# Replacements in a nanobody designed against a LysR family regulator

The target is a LysR family transcriptional regulator from Pseudomonadota, possibly just one domain of it.

Target sequence: MESLLTAPLVEKLLKDEIDVLISVDPMFNDDRWVRREIYRESFLVLSKDKIGNPCTIEDLQRLSITRPYISYGAGSQDKIVCDRFLRSLNVRPLETVTASSSYVITGLVHELNGWALLTPTNALSGKTFLDNLQWAPLPEGKQLLRSTWVVGDSFNREQQVDLVCKLAQEALKDKFAPHIKNFAPGLANYIEIVSQD

Starting nanobody, numbered sequentially rather than by an antibody scheme: QVQLQESGGGLVQSGGSLRLSCAASRNPFDYAGMGWYRQAPGNQRELVASIDLADSTKYVDSVKGRFTISRDIAENTVYLQMNSLNPEDTAVYYCKGILGGSSRGNDYWGKGTQVTVSS

The two are predicted to dock like this:
């Protein structure tokens, strides 16, 4: 899994003796933690075959019985969430191929004439293949979102969590968002940098 | 409008069982996590159980083996099955959800449902 939060500025800050982490897990389960949402993404459908924009449930049903679904391997949180999402739409792929990374997934969608569910940032890891693929948001009213959080100990890390969140959001706005709009402008619409206050 | 609605509370004898339900008004895939807290009179609200979108669960030690949290995506409902209840479980039980879109105020709470365990 690739994360734009590994940007050099954020990595440098996080490596300076910080007891905070950046994760898709908000650490909801423990009163010990304070959390701040940095940004959120909407999962997209990637497909070699043509699909609607937005993708329709009928598109997903057709893909599920006619083309291989390319997925992360067992143990991936994204795999678990995407599988549950597809089941909630009564979409059951007949053939599933597993892959080790988002880059490999996008490549296999291309090479095997398949389809996948990926966040915009994960799809960008396979940018080389995107020019020859279709992508679209999920069906109207059927969103799947993934939030990325800064988490730290509520006792003594709240100011650090706030600072890291602010710096990450600034880096996303100043460096990443302009970059994405330049080479994949439509994808930026599915990445939301969360407003402070 | 975010709404969480609990149901299933009530009076039960020690050793009995109850099942709490929390119906959510939003697409269940909008929530990063959901769970149950409880508050006995004079005490602070405490976590009981939680579940994320991947069905990863956590429990406070005092309820492990007795309580089970589960989620029904199709019905947009989270459940708390409470078995082997004892009087110390008496509290108001609150459903909690974490919804994205705001850095600070993403926690949403239901109104609560009373659980009373008689000896």
């Amino acid at each position: 899994m690739e994360s734009l939060l590994t940007a050099p500025l954020v990595e440098k800050l996080l490596k300076d003796e910080i007891d905070v982490l950046i994760s898709v897990d908000p650490m909801f389960n423990d009163d010990r933690w304070v959390r701040r949402e940095i940004y959120r993404e909407s999962f997209l459908v990637l497909s070699k075959d043509k699909i609607g924009n937005p993708c329709t449930i009928e598109d997903l049903q057709r893909l599920s019985i006619t083309r291989p679904y390319i997925s992360y391997g067992a143990g991936s949180q994204d795999k678990i969430v995407c599988d549950r999402f597809l089941r909630s739409l009564n979409v059951r792929p007949l053939e599933t191929v597993t892959a080790s990374s988002s880059y490999v997934i996008t490549g296999l969608v291309h090479e095997l004439n398949g389809w996948a569910l990926l966040t915009p940032t994960n799809a960008l890891s396979g940018k080389t293949f995107l020019d020859n693929l279709q992508w679209a948001p999920l069906p109207e009213g059927k969103q799947l979102l993934r939030s990325t959080w800064v988490v730290g100990d509520s006792f003594n890390r709240e100011q650090q969590v706030d600072l890291v969140c602010k710096l990450a959001q600034e880096a996303l706005k100043d460096k990443f968002a302009p970059h994405i709009k330049n080479f994949a402008p439509g994808l930026a619409n599915y990445i939301e940098i969360v407003s402070q206050d | 409008q975010v709404q969480l609605q609990e149901s299933g509370g009530g009076l039960v004898q020690s050793g009995g069982s109850l099942r709490l339900s929390c119906a959510a008004s939003r697409n269940p895939f909008d929530y990063a996590g959901m769970g149950w807290y409880r508050q006995a009179p004079g005490n602070q609200r405490e976590l009981v159980a939680s579940i994320d979108l991947a069905d990863s669960t956590k429990y406070v030690d005092s309820v492990k083996g007795r309580f089970t949290i589960s989620r029904d995506i199709a019905e947009n409902t989270v459940y708390l099955q409470m078995n082997s209840l004892n009087p110390e479980d008496t509290a108001v039980y609150y459903c909690k959800g974490i919804l994205g879109g705001s850095s600070r105020g993403n926690d949403y709470w239901g109104k609560g449902t009373q659980v009373t365990v008689s000896s």

Every structure and every effect on binding described here is computed, not measured.

## 1. p.Ser56Glu

The nanobody's Ser56, in CDR2, only grazes the target's Asn29. Is the p.Ser56Glu variant predicted to bind less well than its parent, the starting sequence?

Yes, less well, so the parent stays. The variant cannot be placed reliably on the target. The loop around Asn29 is rich in aspartates and may repel an added negative charge.

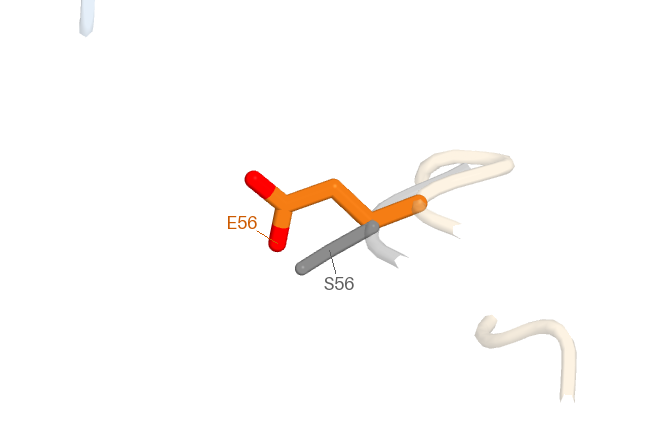
In this view of p.Ser56Glu no target residue is near enough to draw; close-ups show old side chains in gray, new ones in orange and target residues in blue. In every panel, a dashed line is a polar contact in that particular model; some don't hold up in repeat predictions, and the text doesn't count them.

## 2. p.Ser103Thr

Ser103 in CDR3 brushes the target's Val194, Ser195 and Gln196. Is p.Ser103Thr expected to favor binding or disfavor it?

It disfavors it and is dropped. No dependable pose emerges. Threonine's extra methyl group could restrict the loop, but such faint contacts do not explain the loss.

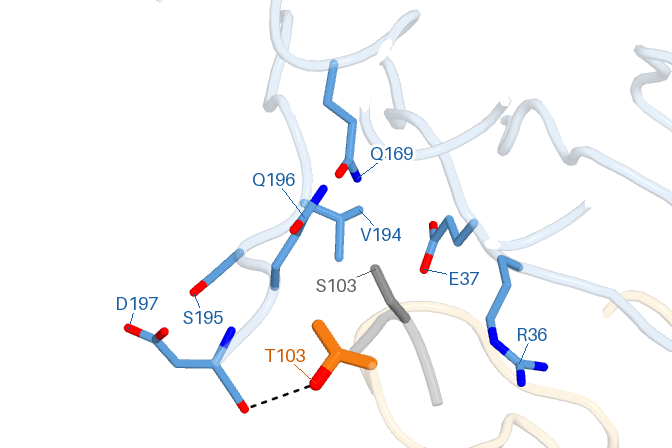
p.Ser103Thr is shown with target residues including Glu37, Val194, Ser195 and Gln196.

## 3. p.Asp52Ile

Asp52 in CDR2 has no lasting contact with the target. Is p.Asp52Ile likely to harm binding?

Yes, the predicted harm is large, and the parent sequence stands. The modelled arrangement becomes uncertain. Aspartates often stabilize turns by hydrogen bonding to nearby backbone, so this one may shape CDR2 in a way isoleucine cannot.

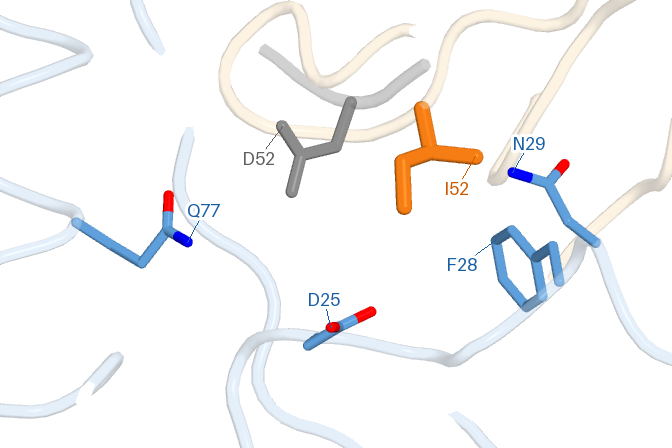
p.Asp52Ile is shown with the target's Asp25, Phe28, Asn29 and Gln77.

## 4. p.Phe29Tyr

Phe29 in CDR1 nestles against the target's helix residues Arg84, Phe85 and Ser88, and against Leu144. Is p.Phe29Tyr predicted to bind better, worse or the same?

Worse, so phenylalanine stays. The variant has no trustworthy pose. Tyrosine adds only a hydroxyl, which may lack room or a hydrogen-bonding partner in this partly hydrophobic site.

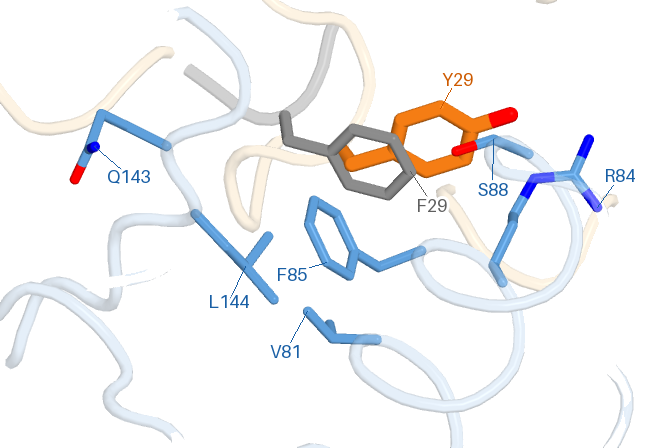
p.Phe29Tyr is shown with target residues including Arg84, Phe85, Ser88 and Leu144.

## 5. p.Gly100Phe

Gly100 in CDR3 makes only glancing contact with the target's Glu37, Arg40 and Ser147. Which is predicted to bind more strongly, p.Gly100Phe or the parent sequence?

The variant appears stronger and becomes the new parent. Phe100 lies across the target's strand residues Leu145, Arg146, Ser147 and Trp149, probably burying surface that glycine leaves uncovered. The nanobody's Asn27 gains a hydrogen bond to the backbone of the target's Gly141, while its Ala32 and Ile98 lose contact with the target's Pro26 and Trp149, respectively.

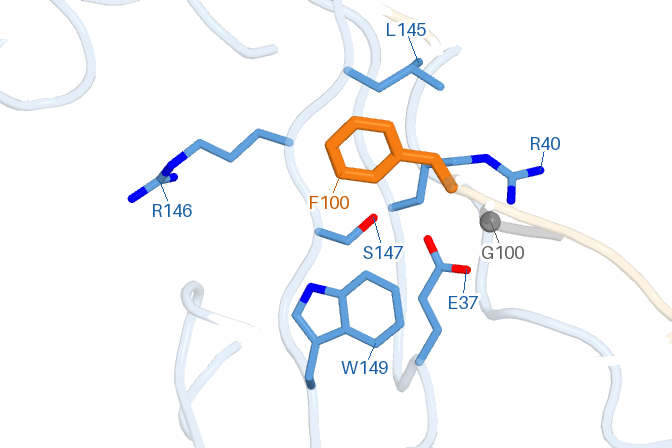
p.Gly100Phe is shown with target residues including Leu145, Arg146, Ser147 and Trp149.

## 6. p.Leu53Ile + p.Ile98Leu

Leu53 in CDR2 rests on the target's Val81, and Ile98 in CDR3 on its Phe28 and Arg35. Going by the predictions, would I regret ordering p.Leu53Ile + p.Ile98Leu?

Not really; binding looks about the same, and the parent is kept. Ile53 only skims the target's Val81, Arg84 and Leu144, while Leu98 adds the target's Pro26 and Trp149 to the existing contacts. Both replacements preserve size and hydrophobicity, so each may be harmless, or a small gain may offset a small loss.

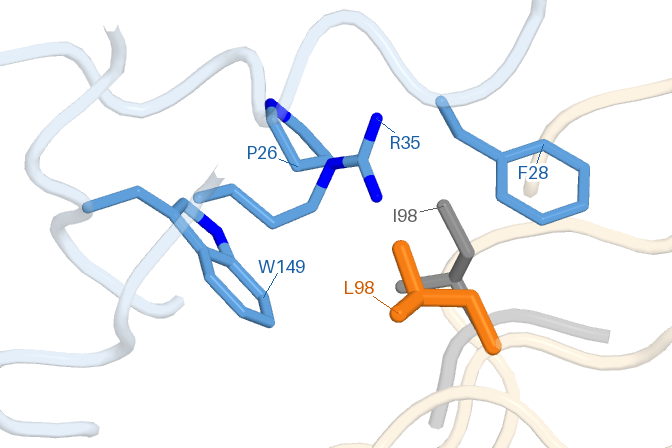
p.Ile98Leu is shown with the target's Pro26, Phe28, Arg35 and Trp149.

## 7. p.Gly101Thr + p.Ser102Asn

In CDR3, the backbone of Gly101 hydrogen bonds to the target's Glu37, and Ser102 lightly touches Glu37 and Arg40. Is p.Gly101Thr + p.Ser102Asn predicted to bind less well than the parent sequence?

Yes, far less well, and neither replacement is retained. The prediction settles on no reliable complex. Two larger neighboring side chains may distort the loop where it meets the target's strand, though neither can be blamed individually.

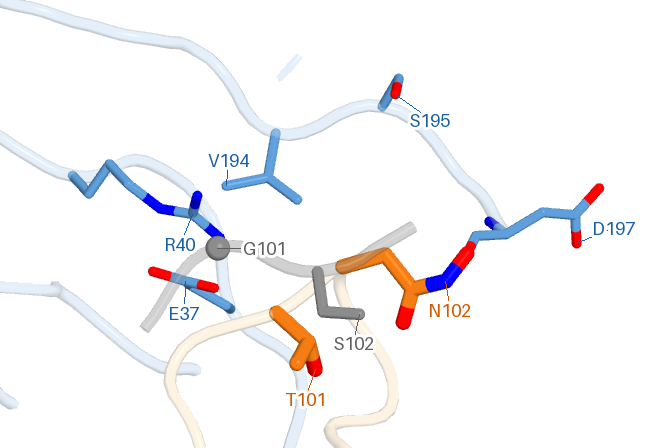
p.Gly101Thr + p.Ser102Asn is shown with target residues including Glu37 and Arg40.

## 8. p.Gly33Ala

Gly33 in CDR1 sits at the very edge of contact with the target's Phe28. Is p.Gly33Ala expected to favor binding or disfavor it?

It favors it by a large margin and joins the parent sequence. The new methyl group meets the target's Phe28, as does the nanobody's Leu47. In CDR3, Lys96 gains a salt bridge with the target's Asp30, and Ile98 regains the target's Trp149. Alanine probably fills a small gap and steadies the backbone, seating the surrounding interface better.

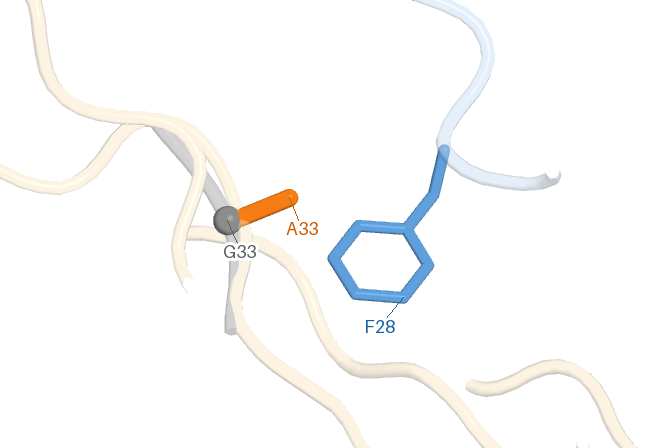
p.Gly33Ala is shown with the target's Phe28.

## 9. p.Leu53Ile

The nanobody's Leu53 still leans on Val81 in the target's helix. Is p.Leu53Ile alone likely to harm binding?

No, it is predicted to be about neutral, and leucine stays. Ile53 keeps the contact with Val81, which suggests that this spot accepts either branched hydrophobic shape.

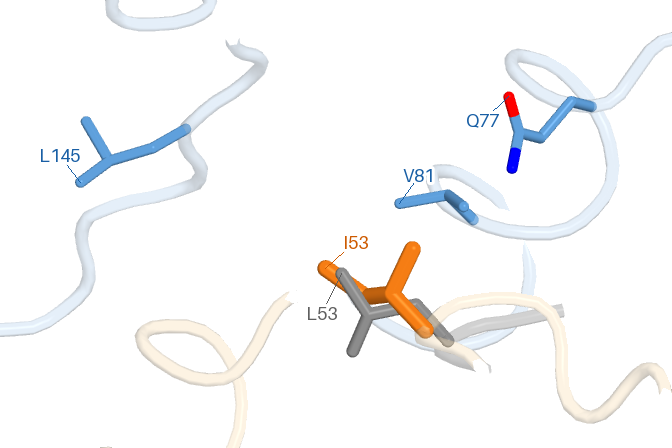
p.Leu53Ile is shown with the target's Gln77, Val81 and Leu145.

## 10. p.Ser50Arg

Ser50 in CDR2 lies against the target's Phe28. Is p.Ser50Arg predicted to bind better, worse or the same as the parent sequence?

Worse, so it is discarded. Arg50 contacts the target's Met27 instead. The nanobody's Leu47 loses Phe28, and the target's Asp30 loses its salt bridge with Lys96, although it also escapes the like charge of the nanobody's Asp107. Arginine might seem suited to this acidic loop, but its bulk probably pushes the loop out of place.

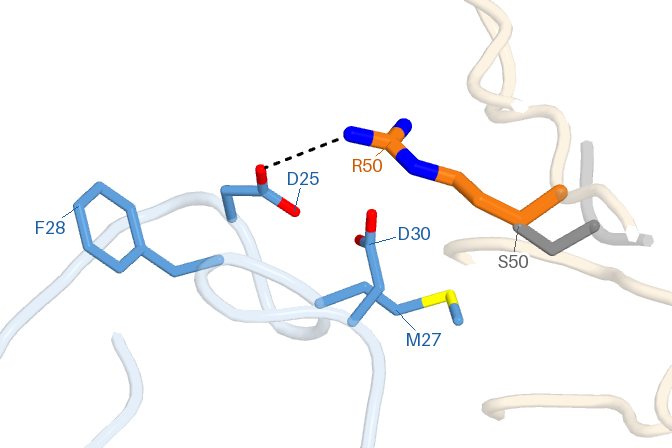
p.Ser50Arg is shown with the target's Asp25, Met27, Phe28 and Asp30.

## 11. p.Ile98Leu + p.Gly105Asn

In CDR3, Ile98 touches the target's Pro26, Phe28, Arg35 and Trp149, while Gly105 makes no consistent contact. Which is predicted to bind more strongly, p.Ile98Leu + p.Gly105Asn or the parent sequence?

The parent, by far, and it is kept. Leu98 has the same partners as isoleucine, and Asn105 finds no steady one. Elsewhere, the nanobody's Tyr37 and Leu47 lose their packing against the target's Phe28, its Phe29 loses the target's Arg84, and its Arg71 comes near that like charge. New contacts from Lys58 to the target's Asn29 and from Lys96 to the target's Asp31 evidently do not compensate. Since Leu98 is tolerated in step 6, the loss of a flexible glycine is the likelier cause, but it is not tested alone.

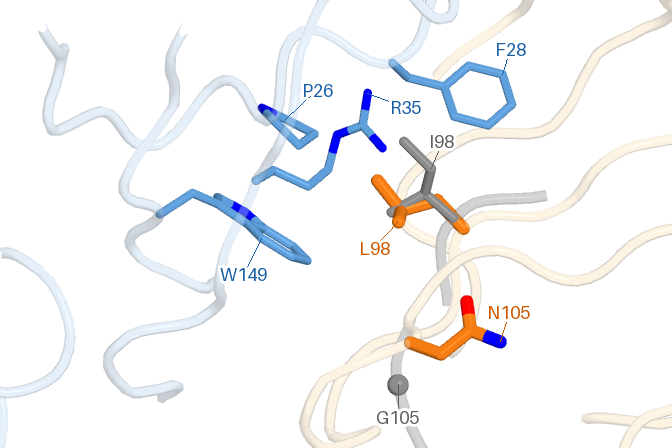
p.Ile98Leu + p.Gly105Asn is shown with the target's Pro26, Phe28, Arg35 and Trp149.

## 12. p.Phe100Ile + p.Gly101Ala

In CDR3, Phe100 covers the target's Leu145, Arg146, Ser147 and Trp149, and the backbone of Gly101 hydrogen bonds to the target's Glu37 and Arg40. Would I regret ordering p.Phe100Ile + p.Gly101Ala?

No, predicted binding improves, and both enter the parent sequence. Ile100 keeps Leu145, Ser147 and Trp149, and its backbone now bonds to Arg40. Ala101 gives up glycine's hydrogen bonds and just brushes the target's Arg40, Gln143 and Leu145. The nanobody's Asn27 bonds to the backbone of Gln143. The pair may make a firmer, better-fitting loop, but the credit cannot be divided.

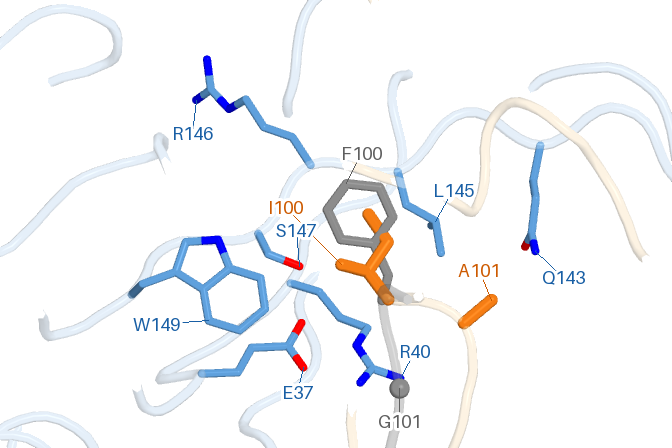
p.Phe100Ile + p.Gly101Ala is shown with target residues including Arg40, Leu145, Ser147 and Trp149.

## 13. p.Gly35Pro + p.Leu53Asn

Gly35 in CDR1 scarcely reaches the target's Phe28. Leu53 in CDR2 contacts the target's Val81 and hydrogen bonds through its backbone to Arg84. Is p.Gly35Pro + p.Leu53Asn predicted to bind less well than the parent sequence?

Yes, much less well, and the pair is dropped. No convincing pose is found. Proline could disrupt the strand that carries it, and asparagine puts a polar group against a hydrophobic valine. Either or both may be responsible.

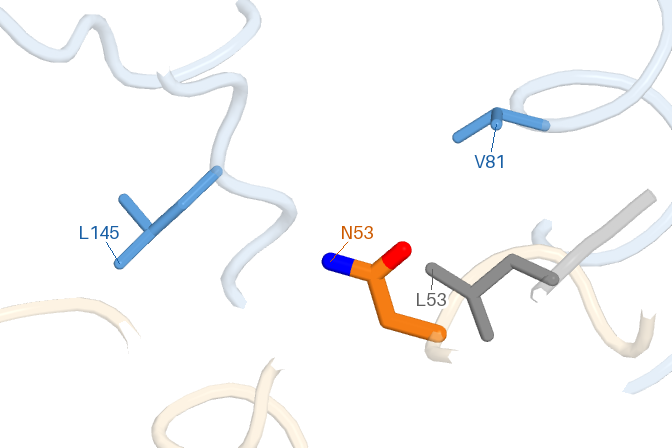
p.Leu53Asn is shown with the target's Val81 and Leu145.

## 14. p.Ile100Gly

The nanobody's Ile100 sits on the target's Leu145, Ser147 and Trp149, its backbone bonded to Arg40. Is p.Ile100Gly, which restores the starting residue, expected to favor binding or disfavor it?

It strongly disfavors it, so isoleucine stays. The complex can no longer be modelled with confidence. Together with step 5, this suggests that hydrophobic cover here matters, perhaps especially once Ala101 has replaced the glycine that bonded to the target.

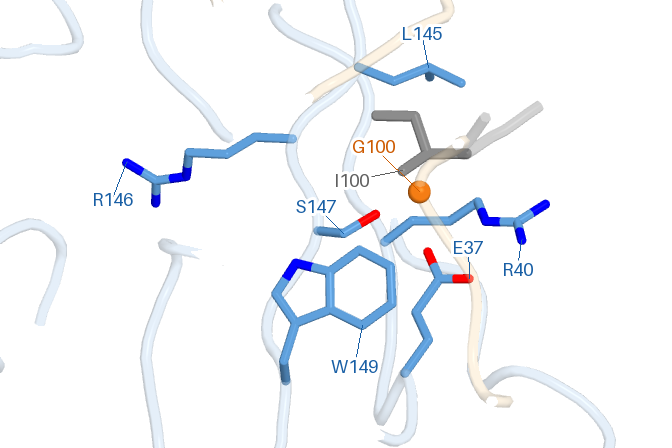
p.Ile100Gly is laid onto the parent's pose, with target residues including Arg40, Leu145, Ser147 and Trp149.

## 15. p.Gly35Phe + p.Ile100Arg

The nanobody's Gly35 lies just beside the target's Phe28, and its Ile100 covers the patch around the target's Leu145 and Trp149. Is p.Gly35Phe + p.Ile100Arg likely to harm binding?

Yes, severely in the prediction, and the parent is unchanged. The variant's placement is unreliable. Phenylalanine may crowd Phe28, while arginine brings a positive charge near the target's Arg40 and Arg146. This step cannot separate the two effects.

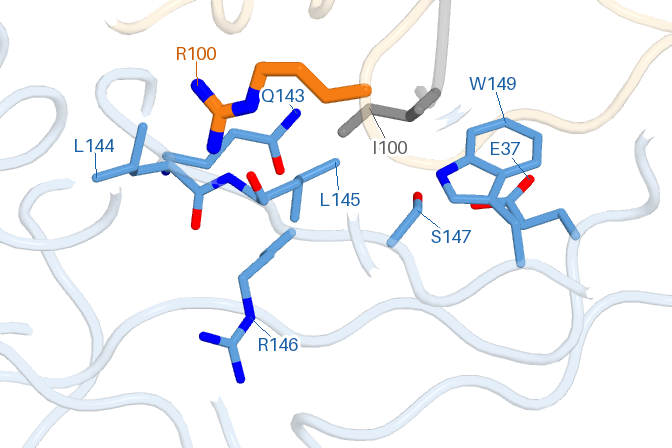
p.Ile100Arg is laid onto the parent's pose, with target residues including Leu145, Arg146, Ser147 and Trp149.

## 16. p.Lys96Leu

Lys96 in CDR3 lies along the target's Phe28 and forms a salt bridge with its Asp30, though it is also near the like-charged Arg35. Is p.Lys96Leu predicted to bind better, worse or the same?

Far worse, so lysine stays. No credible pose results. Leucine would remove the repulsion and keep a hydrocarbon surface, so the salt bridge and lysine's long reach probably matter more.

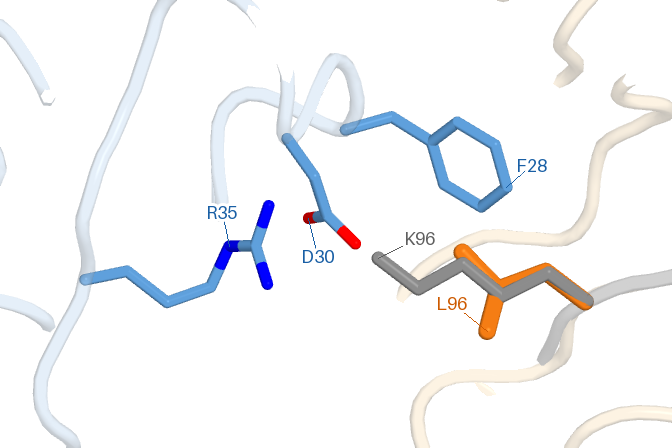
p.Lys96Leu is laid onto the parent's pose, with the target's Phe28, Asp30 and Arg35.

## 17. p.Gly35Ile

The nanobody's Gly35 has only marginal contact with the target's Phe28. Which is predicted to bind more strongly, p.Gly35Ile or the parent sequence?

The parent, by a wide margin, so glycine remains. Ile35 does press against Phe28, but the nanobody's framework Tyr37 loses its packing there and its hydrogen bonds to the backbone of the target's Phe28 and Asp30. Instead Tyr37 bonds to the target's Asp31, and Lys58 touches the target's Asn29. Isoleucine seems to occupy space the target's loop needs, which would also fit steps 13 and 15.

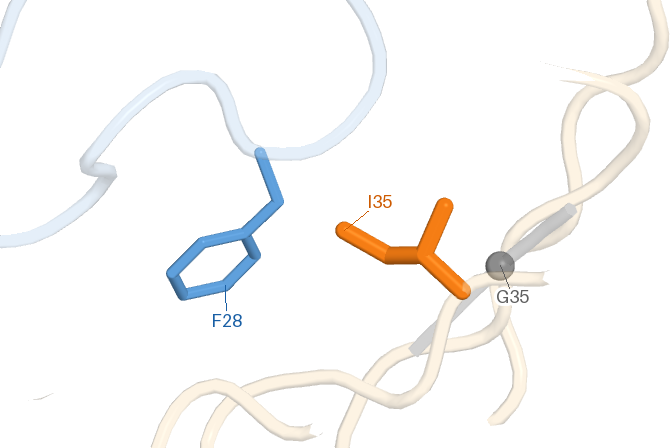
p.Gly35Ile is shown with the target's Phe28.

## What does this target want from a binder?

The best design overall comes from step 12 and differs from the start by p.Gly33Ala + p.Gly100Ile + p.Gly101Ala. It is predicted to bind far better than the starting nanobody, with a confidently modelled interface.

Final sequence: QVQLQESGGGLVQSGGSLRLSCAASRNPFDYAAMGWYRQAPGNQRELVASIDLADSTKYVDSVKGRFTISRDIAENTVYLQMNSLNPEDTAVYYCKGILIASSRGNDYWGKGTQVTVSS

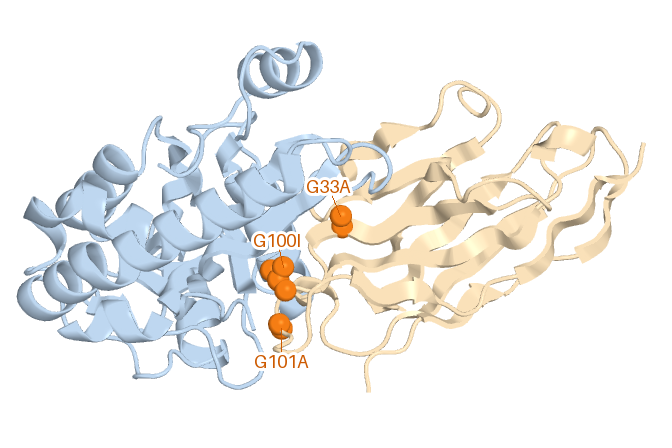
The whole final complex shows the target in pale blue, the nanobody in pale orange and the side chains that differ from the start as orange spheres.

The predictions favor a close fit around the target's Phe28, supplied by the nanobody's Ala33, Tyr37, Leu47, Ser50, Lys96 and Ile98. This site rewards a methyl group at position 33 but prefers glycine at 35 and serine over arginine at 50. The acidic residues of the same target loop pair with lysines, Asp30 with Lys96 and Asp25 with Lys58.

On the target's strands, the predictions favor a hydrophobic residue at nanobody position 100 over Leu145, Ser147 and Trp149, with Ile100 beside Ala101 the best combination tried. Polar contacts surround it: the CDR3 backbone bonds to the target's Arg40, Asn106 to its Glu37, and Asp107 to its Arg35. On the target's helix, they favor phenylalanine over tyrosine at nanobody position 29 and accept leucine or isoleucine at 53, while Asp55 forms a salt bridge with the target's Arg84.

The predictions argue against crowding the target's Phe28, stripping the side chain from position 100 or making Lys96 hydrophobic. They also caution against treating residues with little target contact, such as the nanobody's Asp52, Ser56 and Ser103, as free to change.